# Fitting a helical minibinder to a flavin reductase domain from Treponema

The surface that this binder covers is made mostly of β-strands, with aromatic and aliphatic side chains in the middle and charged ones around the rim. It belongs to an FMN-binding flavin reductase domain protein from Treponema, and an 81-residue minibinder lays its second and third helices across it. Every structure and outcome described here is predicted by computation, and none has been measured.

Target sequence: MAFTENFTEVALEKAYELLSGAKTIMVCTKGAKDGQYNVTPYGWFTTYDYEPVSKMLFVSDPSHQAAANVLRTKEFAVCVPKDEDDPLIAQAGSVSSPDADKFALFSIKGERATKIDAKVIPGMSRAIIEFKLARVVEEGSVKIFMGEAVAAWKKA

Starting binder: DEKEDYSKDYKSFLKIIEKELEKKGINPPKLSKKQRKIVYNIILKLYEKFLRKNGKDEKSFQKFVKLVVAIIKAVFDKIFQ

Computed backbone of the complex, before any changes:
């Protein structure tokens, strides 16, 4: 019984619509240790393709735990906040330790993603999208992580 | 450096981005209709985010321009090459 009981599955080529209007996304990744999970807010992201599946990218400082996690695991989930002022956004962004389990550290009520190894936060999300990493591009002091949707969920 | 007019509108931003793309070998007038739709949608969405997050700081704008160009280059190389 996953979070999906309160969500409706969205076709992968339509998943990009779930990102519309979002100022911040929460990128959810698997940490280096068993049972370790991370969530990091990102503001620099966009969709860039819709066929055969939705594709998006986000831009990260390479020092963030999430960047190392995505490079290692080749996957990440995105939670789209239902409230852009949710205090969890600032709280999740307040720690950048490479060894932190933010779900444990902040007692975040997380649930397992459906297709990838990540924890997501259905309680604060209007949408949850799971991605496989397609490409990483380095530009100056940042990395651009390009992902392709493998599951998409909209709050019912 | 000292005189930059970022303040006005999307059209001015678009001209700056188009000029920088040409330096990278991406010629907007020669793109297909589909390519232009993707490229210009990315430019618009990123500009809207910039206005919401950063205001009109000149240093932030210069970094933002480079980031937008890099994103479009990455997308172009992934999809159209």
């Amino acid at each position: 019984m996953a979070f999906t009981e309160n969500f409706t599955e969205v076709a992968l080529e339509k998943a990009y619509e779930l990102l519309s209007g979002a100022k911040t996304i929460m990128v959810c990744t698997k940490g280096a240790k068993d049972g370790q999970y991370n969530v990091t807010p990102y503001g620099w992201f966009t969709t860039y393709d819709y066929e055969p599946v939705s594709k998006m990218l986000f831009v990260s400082d390479p020092s963030h735990q999430a960047a190392a996690n995505v490079l290692r695991t080749k996957e990440f989930a995105v939670c789209v906040p239902k409230d852009e002022d949710d205090p969890l956004i600032a709280q999740a962004g307040s720690v950048s330790s490479p060894d932190a389990d933010k779900f444990a550290l902040f007692s975040i009520k997380g649930e397992r993603a459906t297709k990838i190894d990540a924890k997501v936060i259905p309680g604060m999300s209007r949408a949850i999208i799971e991605f496989k990493l397609a490409r990483v591009v380095e530009e100056g002091s940042v990395k651009i992580f390009m992902g392709e949707a493998v599951a998409a969920w909209k709050k019912a | 450096d000292e005189k930059e007019d970022y303040s006005k509108d999307y059209k001015s931003f678009l001209k700056i981005i188009e000029k920088e793309l040409e330096k990278k070998g991406i010629n907007p007038p020669k793109l297909s209709k589909k390519q232009r739709k993707i490229v210009y949608n990315i430019i618009l969405k990123l500009y809207e985010k910039f206005l919401r997050k950063n205001g009109k700081d000149e240093k932030s704008f210069q970094k933002f321009v480079k980031l937008v160009v890099a994103i479009i280059k990455a997308v172009f190389d992934k999809i159209f090459q």

At the outset, binder helix 2 runs along the target's Trp44 to Tyr48 and reaches the loop carrying Lys23. Helix 3 lies over the target's Leu57, Val59, Val137 and Met146. Substitutions always refer to the binder, and each variant is made from, and compared with, the best design so far.

## The edges of the two helices

The first variant combines K34N, A74F and I79W, and ranks far lower than the start. In the starting binder, Ala74 fits against the target's Val137 and Met146, Ile79 rests on Tyr48 and Asp49, and Lys34 only grazes Glu51. The variant cannot be placed reliably on the target. Two large rings may crowd helix 3 off the surface, although no single substitution can be blamed.

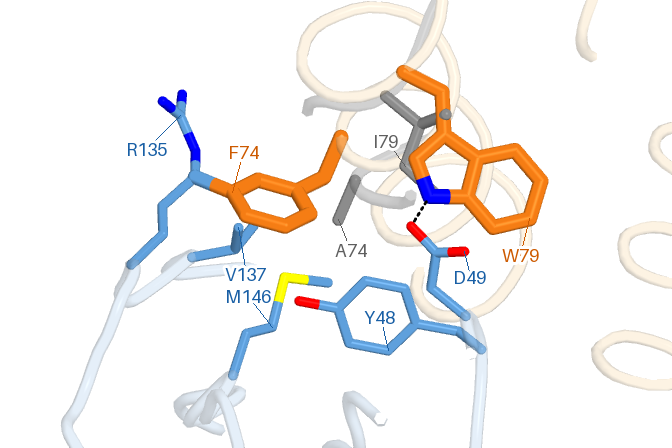
A74F and I79W near the target's Tyr48, Asp49, Val137 and Met146, with old side chains in gray, new ones in orange and target residues in blue. Throughout, dashed lines are the polar contacts of just the one model drawn; the description keeps to bonds found in a majority of the models.

F50L, A70Q and I79N together give a much poorer predicted binder. The binder's Phe50 lies on the target's Trp44, Ala70 against Glu139, and Ile79 on Tyr48 and Asp49. After the substitutions, the binding position is uncertain. Losing an aromatic ring, lengthening a short side chain and making a hydrophobic one polar could each contribute.

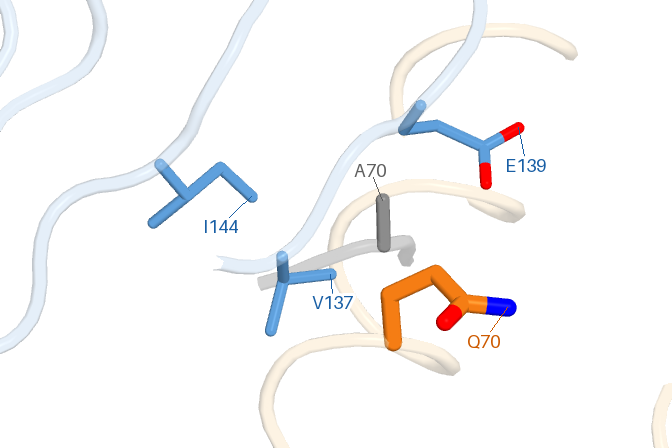
A70Q beside the target's Val137, Glu139 and Ile144.

With N54E alone, the design ranks far higher. The binder's Asn54 only brushes the target's Trp44, and the glutamate has no persistent partner, so direct contacts do not explain the gain. Elsewhere, the binder's Lys49 acquires a hydrogen bond to the backbone of the target's Gly43. The effect may be indirect, perhaps through steadying the lysine-rich end of helix 2. This variant becomes the best design so far.

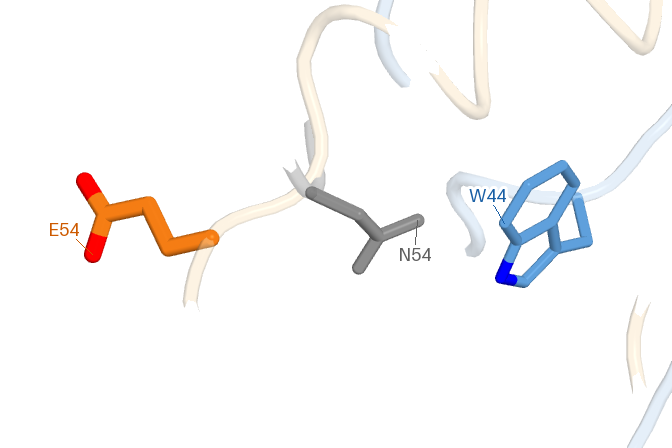
N54E near the target's Trp44.

## The middle of the sheet and its flanks

I71T is predicted to be highly damaging. The binder's Ile71 sits on the target's Leu57 and Val59, whereas the threonine variant finds no dependable placement. Threonine keeps the branched shape but is smaller and carries a hydroxyl, which is probably costly to bury among side chains that cannot hydrogen-bond to it.

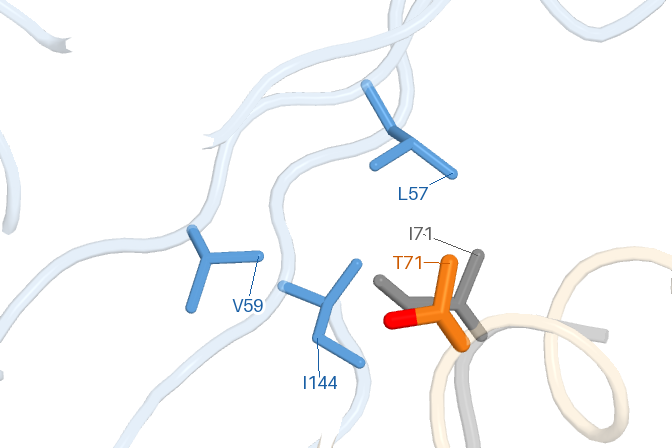
I71T facing the target's Leu57, Val59 and Ile144.

A variant carrying I42L, L46I and K49E ranks far lower. The binder's Ile42 normally covers the target's Thr46 and Tyr48, and Leu46 lightly touches Trp44 and Phe45. Lys49 lies along those same two rings while bonding to the Gly43 backbone. No trustworthy complex emerges for the variant. Glutamate cannot donate a hydrogen bond to a backbone carbonyl as lysine can, which makes K49E a plausible cause, though the other substitutions may matter too.

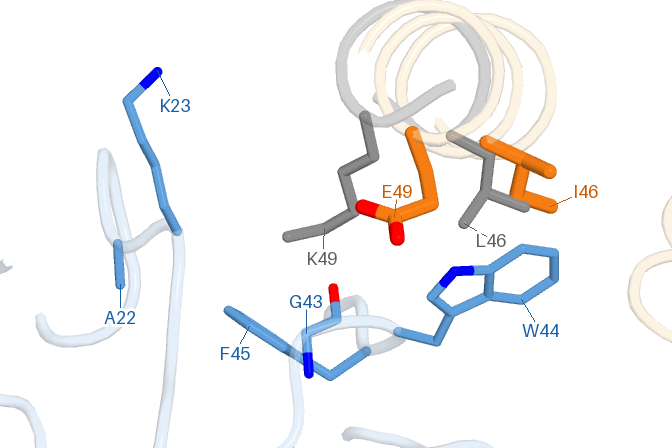
K49E and L46I alongside the target's Lys23, Gly43, Trp44 and Phe45.

L67R makes a far poorer predicted binder. The binder's Leu67 contacts the target's Val59, and with arginine the model no longer settles on a binding position. A long, charged side chain presumably fits badly in this hydrophobic spot, even with the target's Glu139 nearby.

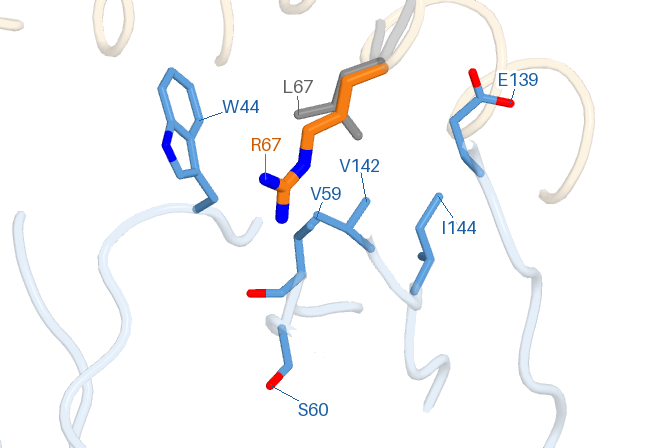
L67R, with the variant laid onto the earlier design's pose, near the target's Trp44, Val59, Glu139 and Val142.

Pairing K34F with I71L drops the design far down the ranking. In the best design so far, the binder's Lys34 forms a salt bridge with the target's Glu51, and Ile71 meets Leu57 and Val59. The variant's placement is unreliable. Phenylalanine cannot keep the ion pair, and leucine branches at a different carbon from isoleucine, so either lost charge or altered shape could be responsible.

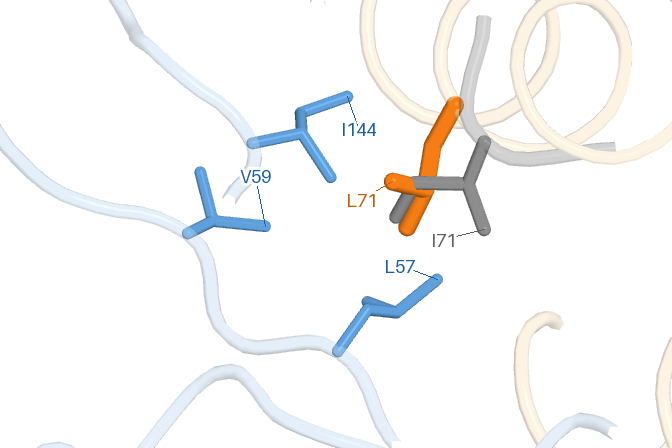
I71L opposite the target's Leu57, Val59 and Ile144.

The combination of K37P and A70Y is also predicted to be severely damaging. The binder's Lys37 hardly reaches the target's Tyr50, while Ala70 sits close against Glu139, and the variant yields no convincing arrangement. Proline may disrupt helix 2 because it lacks a backbone NH, and tyrosine may need more room than position 70 offers.

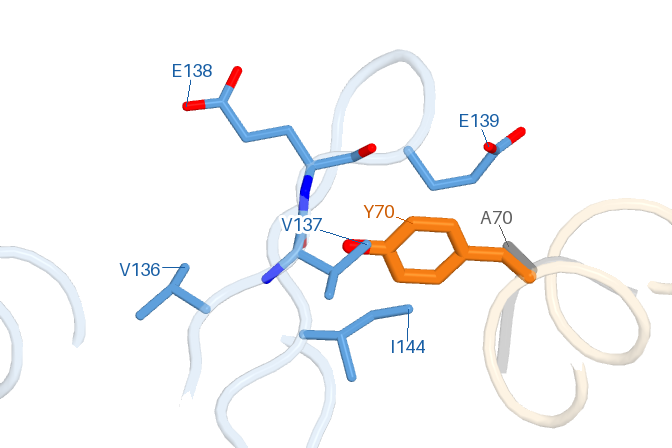
A70Y, with the variant laid onto the earlier design's pose, beside the target's Val137, Glu139 and Ile144.

## Around the target's Tyr48 and Lys23

Together, I42R, A74G and V75I rank far lower. The binder's Ile42 and Val75 both lean on the target's Tyr48, and Ala74 meets Val137 and Met146. The new contacts are unknown because the complex is poorly defined. Arginine brings charge into a packed site, glycine removes a methyl group and tends to loosen helices, and isoleucine adds bulk. Any of these might contribute.

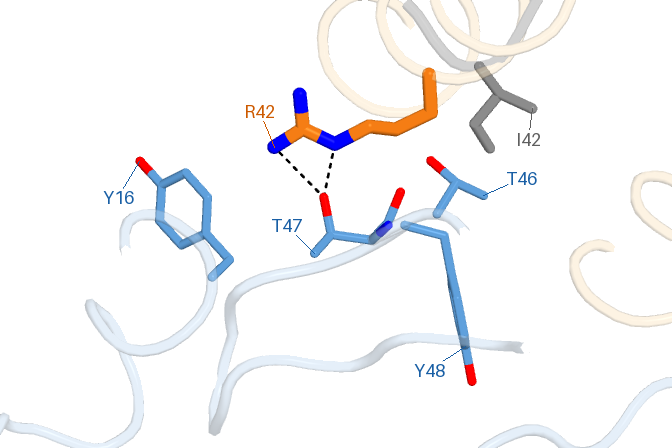
I42R near the target's Thr46, Thr47 and Tyr48.

I42V on its own is predicted to be tolerated, with about the same rank. The binder's shorter valine keeps the contact with the target's Tyr48 but gives up Thr46, and the bond from binder Lys49 to the target's Gly43 backbone disappears. A smaller branched hydrophobe seems sufficient here. With no gain, Ile42 stays.

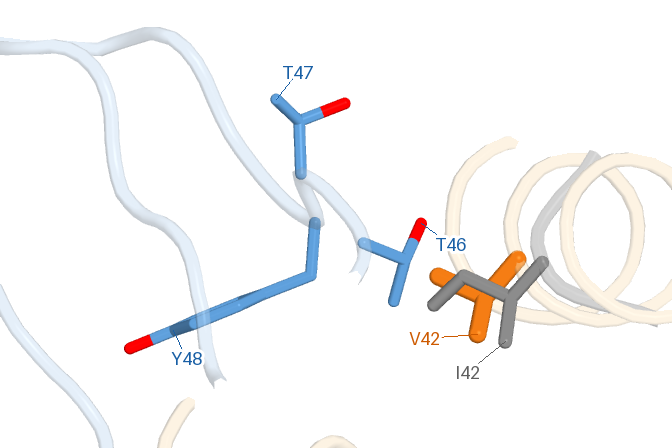
I42V against the target's Thr46, Thr47 and Tyr48.

F50N, K66N and V75H produce a much poorer predicted binder. Beforehand, the binder's Phe50 and Lys66 make only glancing contact with the target's Trp44 and Glu139, respectively, while Val75 sits against Tyr48. Afterwards, the binder has no clear place on the target. A larger, polar histidine may suit the space beside Tyr48 badly, and losing Phe50 could also disturb the binder's own fold.

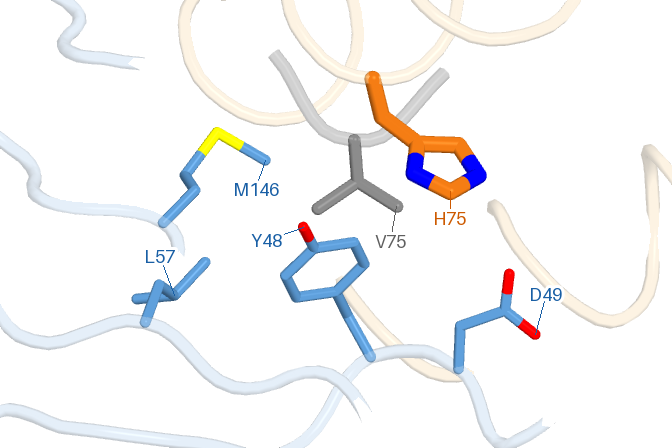
V75H among the target's Tyr48, Asp49, Leu57 and Met146.

R52Y leaves the ranking essentially unchanged. Arginine and tyrosine at this binder position both just skim the target's Lys23. Removing a positive charge near a lysine might be expected to help, but the contact is perhaps too slight to matter. The substitution is not kept at this stage.

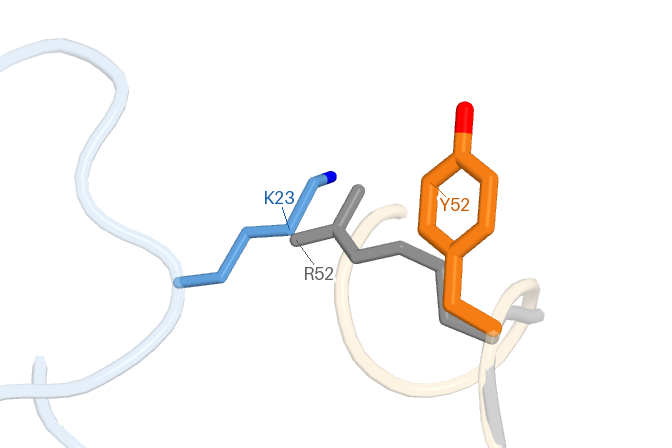
R52Y next to the target's Lys23.

The variant with K8S, K53H and K78E ranks higher. Binder position 8, in helix 1, has no lasting target contact with either side chain, and His53 lies on the target's Trp44 as Lys53 does. The clearest change is at position 78, where lysine touches the target's Met146 and pairs with Glu148. Glutamate keeps Met146, adds packing against Tyr48 and Arg135, and forms a salt bridge with Arg135, although it sits near the like charge of Glu148. This exchange of partners may explain the gain, but its effect is not isolated. All three substitutions join N54E in the best design so far.

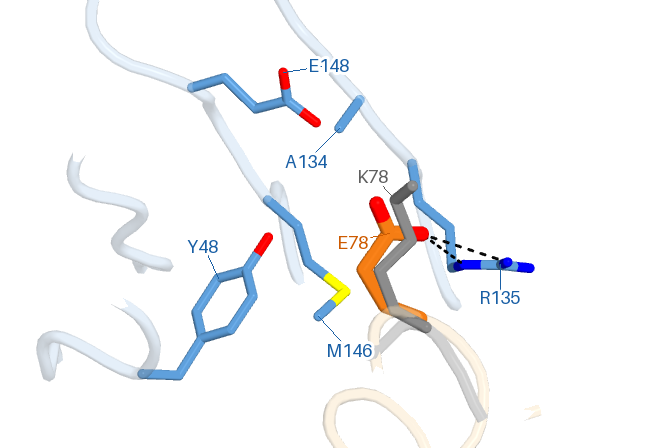
K78E among the target's Tyr48, Arg135, Met146 and Glu148.

## From the target's Trp44 to Asp49

F64Y, L67I and I79A are predicted to be very damaging as a set. The binder's Tyr64 still lies on the target's Trp44, and Ile67 keeps Trp44 while trading Val59 for Val142. Ala79 retains Tyr48 but loses Asp49, and binder Glu78 comes away from Tyr48 and Met146. Helix 2 also changes: Lys34 pairs with the target's Asp49, Ile38 reaches Tyr48, and Arg52 approaches the like-charged Lys23. The pattern suggests a shifted binder whose new contacts do not repay its losses.

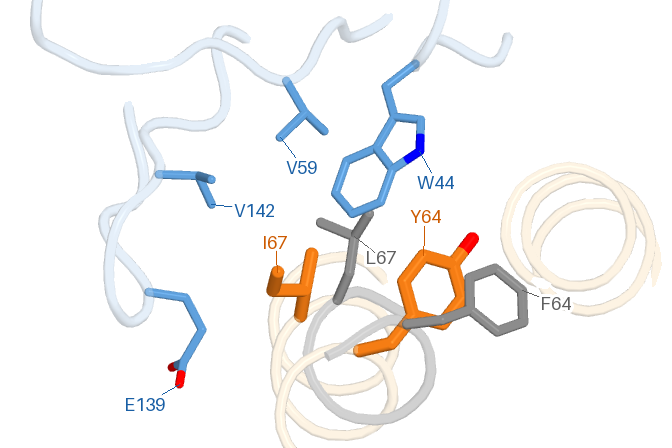
L67I and F64Y near the target's Trp44, Val59 and Val142.

Combining R52Y with L67I gives a better predicted binder. The binder's Ile67 keeps leucine's contacts with the target's Trp44 and Val59 and adds Val142. Tyr52 lies against the target's Lys23, which arginine does not steadily reach in the parent. Along helix 2, Leu46 gains the target's Phe45, Phe50 gains Trp44, and Lys49 moves its backbone hydrogen bond from Gly43 to Phe45. In exchange, binder Glu78 loses Met146 and Ile79 loses Tyr48.

Fuller packing around Trp44 is a likely source of the gain. R52Y alone is neutral in an earlier background and L67I also appears in a much poorer variant, so the benefit may depend on the surrounding residues. Both substitutions are carried forward.

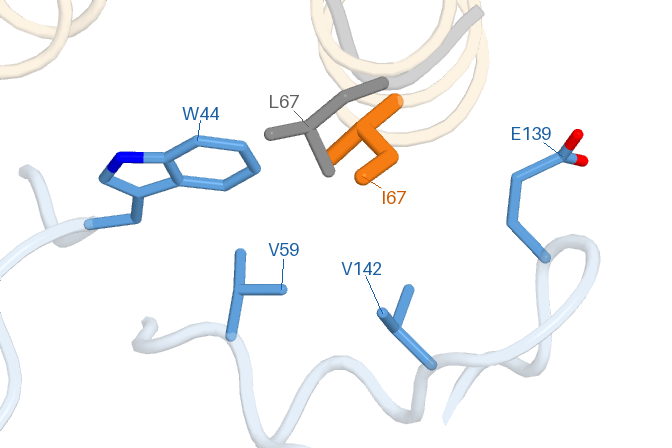
L67I facing the target's Trp44, Val59 and Val142.

I42V with I79L ranks lower. The binder's Val42 holds the target's Tyr48 but loses Thr46, while Leu79 adds Tyr48 to its Asp49 contact. Binder residues Lys49, Ile71 and Glu78 gain the target's Trp44, Val59 and Met146, respectively. However, Leu46 leaves Phe45, Ile67 leaves Val59, and binder Lys63 loses a hydrogen bond to the target's Ser141. Since I42V is tolerated alone in an earlier background, I79L or the pairing is the likelier cause.

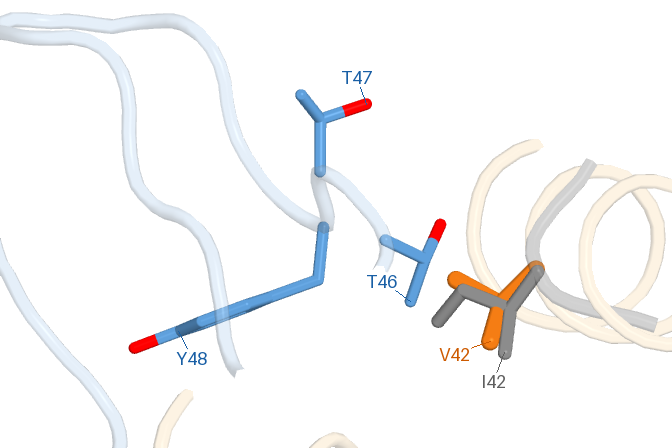
I42V beside the target's Thr46, Thr47 and Tyr48.

When I42V is instead paired with F76V, predicted binding is about the same. The binder's Val42 now reaches both Thr46 and Tyr48 on the target, and position 76 has no regular target contact before or after. Binder Ile79 regains Tyr48 while Leu46 loses Phe45, a trade that appears to balance. Neither substitution is kept.

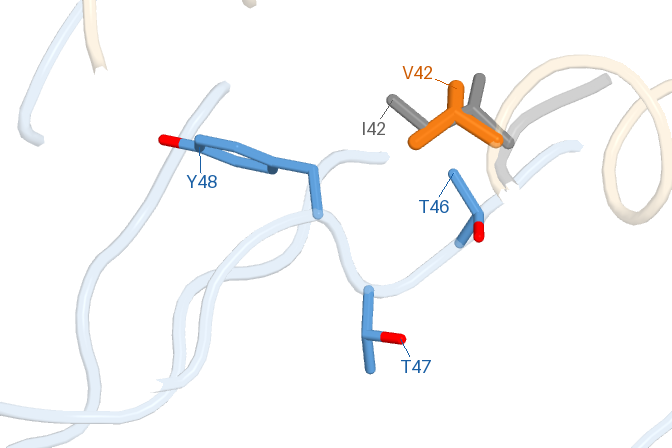
I42V by the target's Thr46, Thr47 and Tyr48.

## The whole interface

The best design overall carries K8S, R52Y, K53H, N54E, L67I and K78E. It ranks far higher than the start, and its interface is predicted with confidence.

Final binder: DEKEDYSSDYKSFLKIIEKELEKKGINPPKLSKKQRKIVYNIILKLYEKFLYHEGKDEKSFQKFVKIVVAIIKAVFDEIFQ

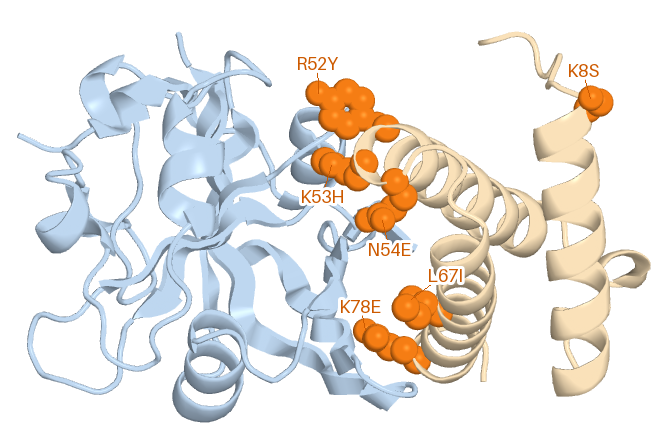
The whole final complex, with the target in pale blue, the binder in pale orange and the side chains that differ from the start as orange spheres.

The predictions favor a closely fitted hydrophobic centre. Binder Ile67 covers the target's Trp44, Val59 and Val142, and Ile71 meets Leu57 and Ile144. Arginine at 67 and threonine at 71 give the clearest warnings against charge or polarity here. Phe50 and Phe64 supply aromatic packing on the target's Trp44, and Leu46 lies on Phe45 and Thr46. Position 42 accepts isoleucine or valine against the target's Tyr48. Ala70, Ala74, Val75 and Ile79 are best left alone, as every variant that alters them ranks lower, though always with other substitutions present. Large rings at the two alanines and proline within helix 2 look risky.

At the rim, the predictions favor polar side chains with suitable partners. In the final model, binder Lys49 and His53 bond to the target's backbone at Phe45 and Lys23, respectively, Tyr52 rests on Lys23, and Lys63 bonds to Ser141. Binder Glu78 hydrogen-bonds to the target's Tyr48 and pairs with Lys55, rather than Arg135 as earlier, so an acidic residue seems to suit this spot even though its partner is uncertain. Glutamate is also strongly favored at binder position 54, where it touches the target's Trp44 in the final model, although its contribution may be largely indirect.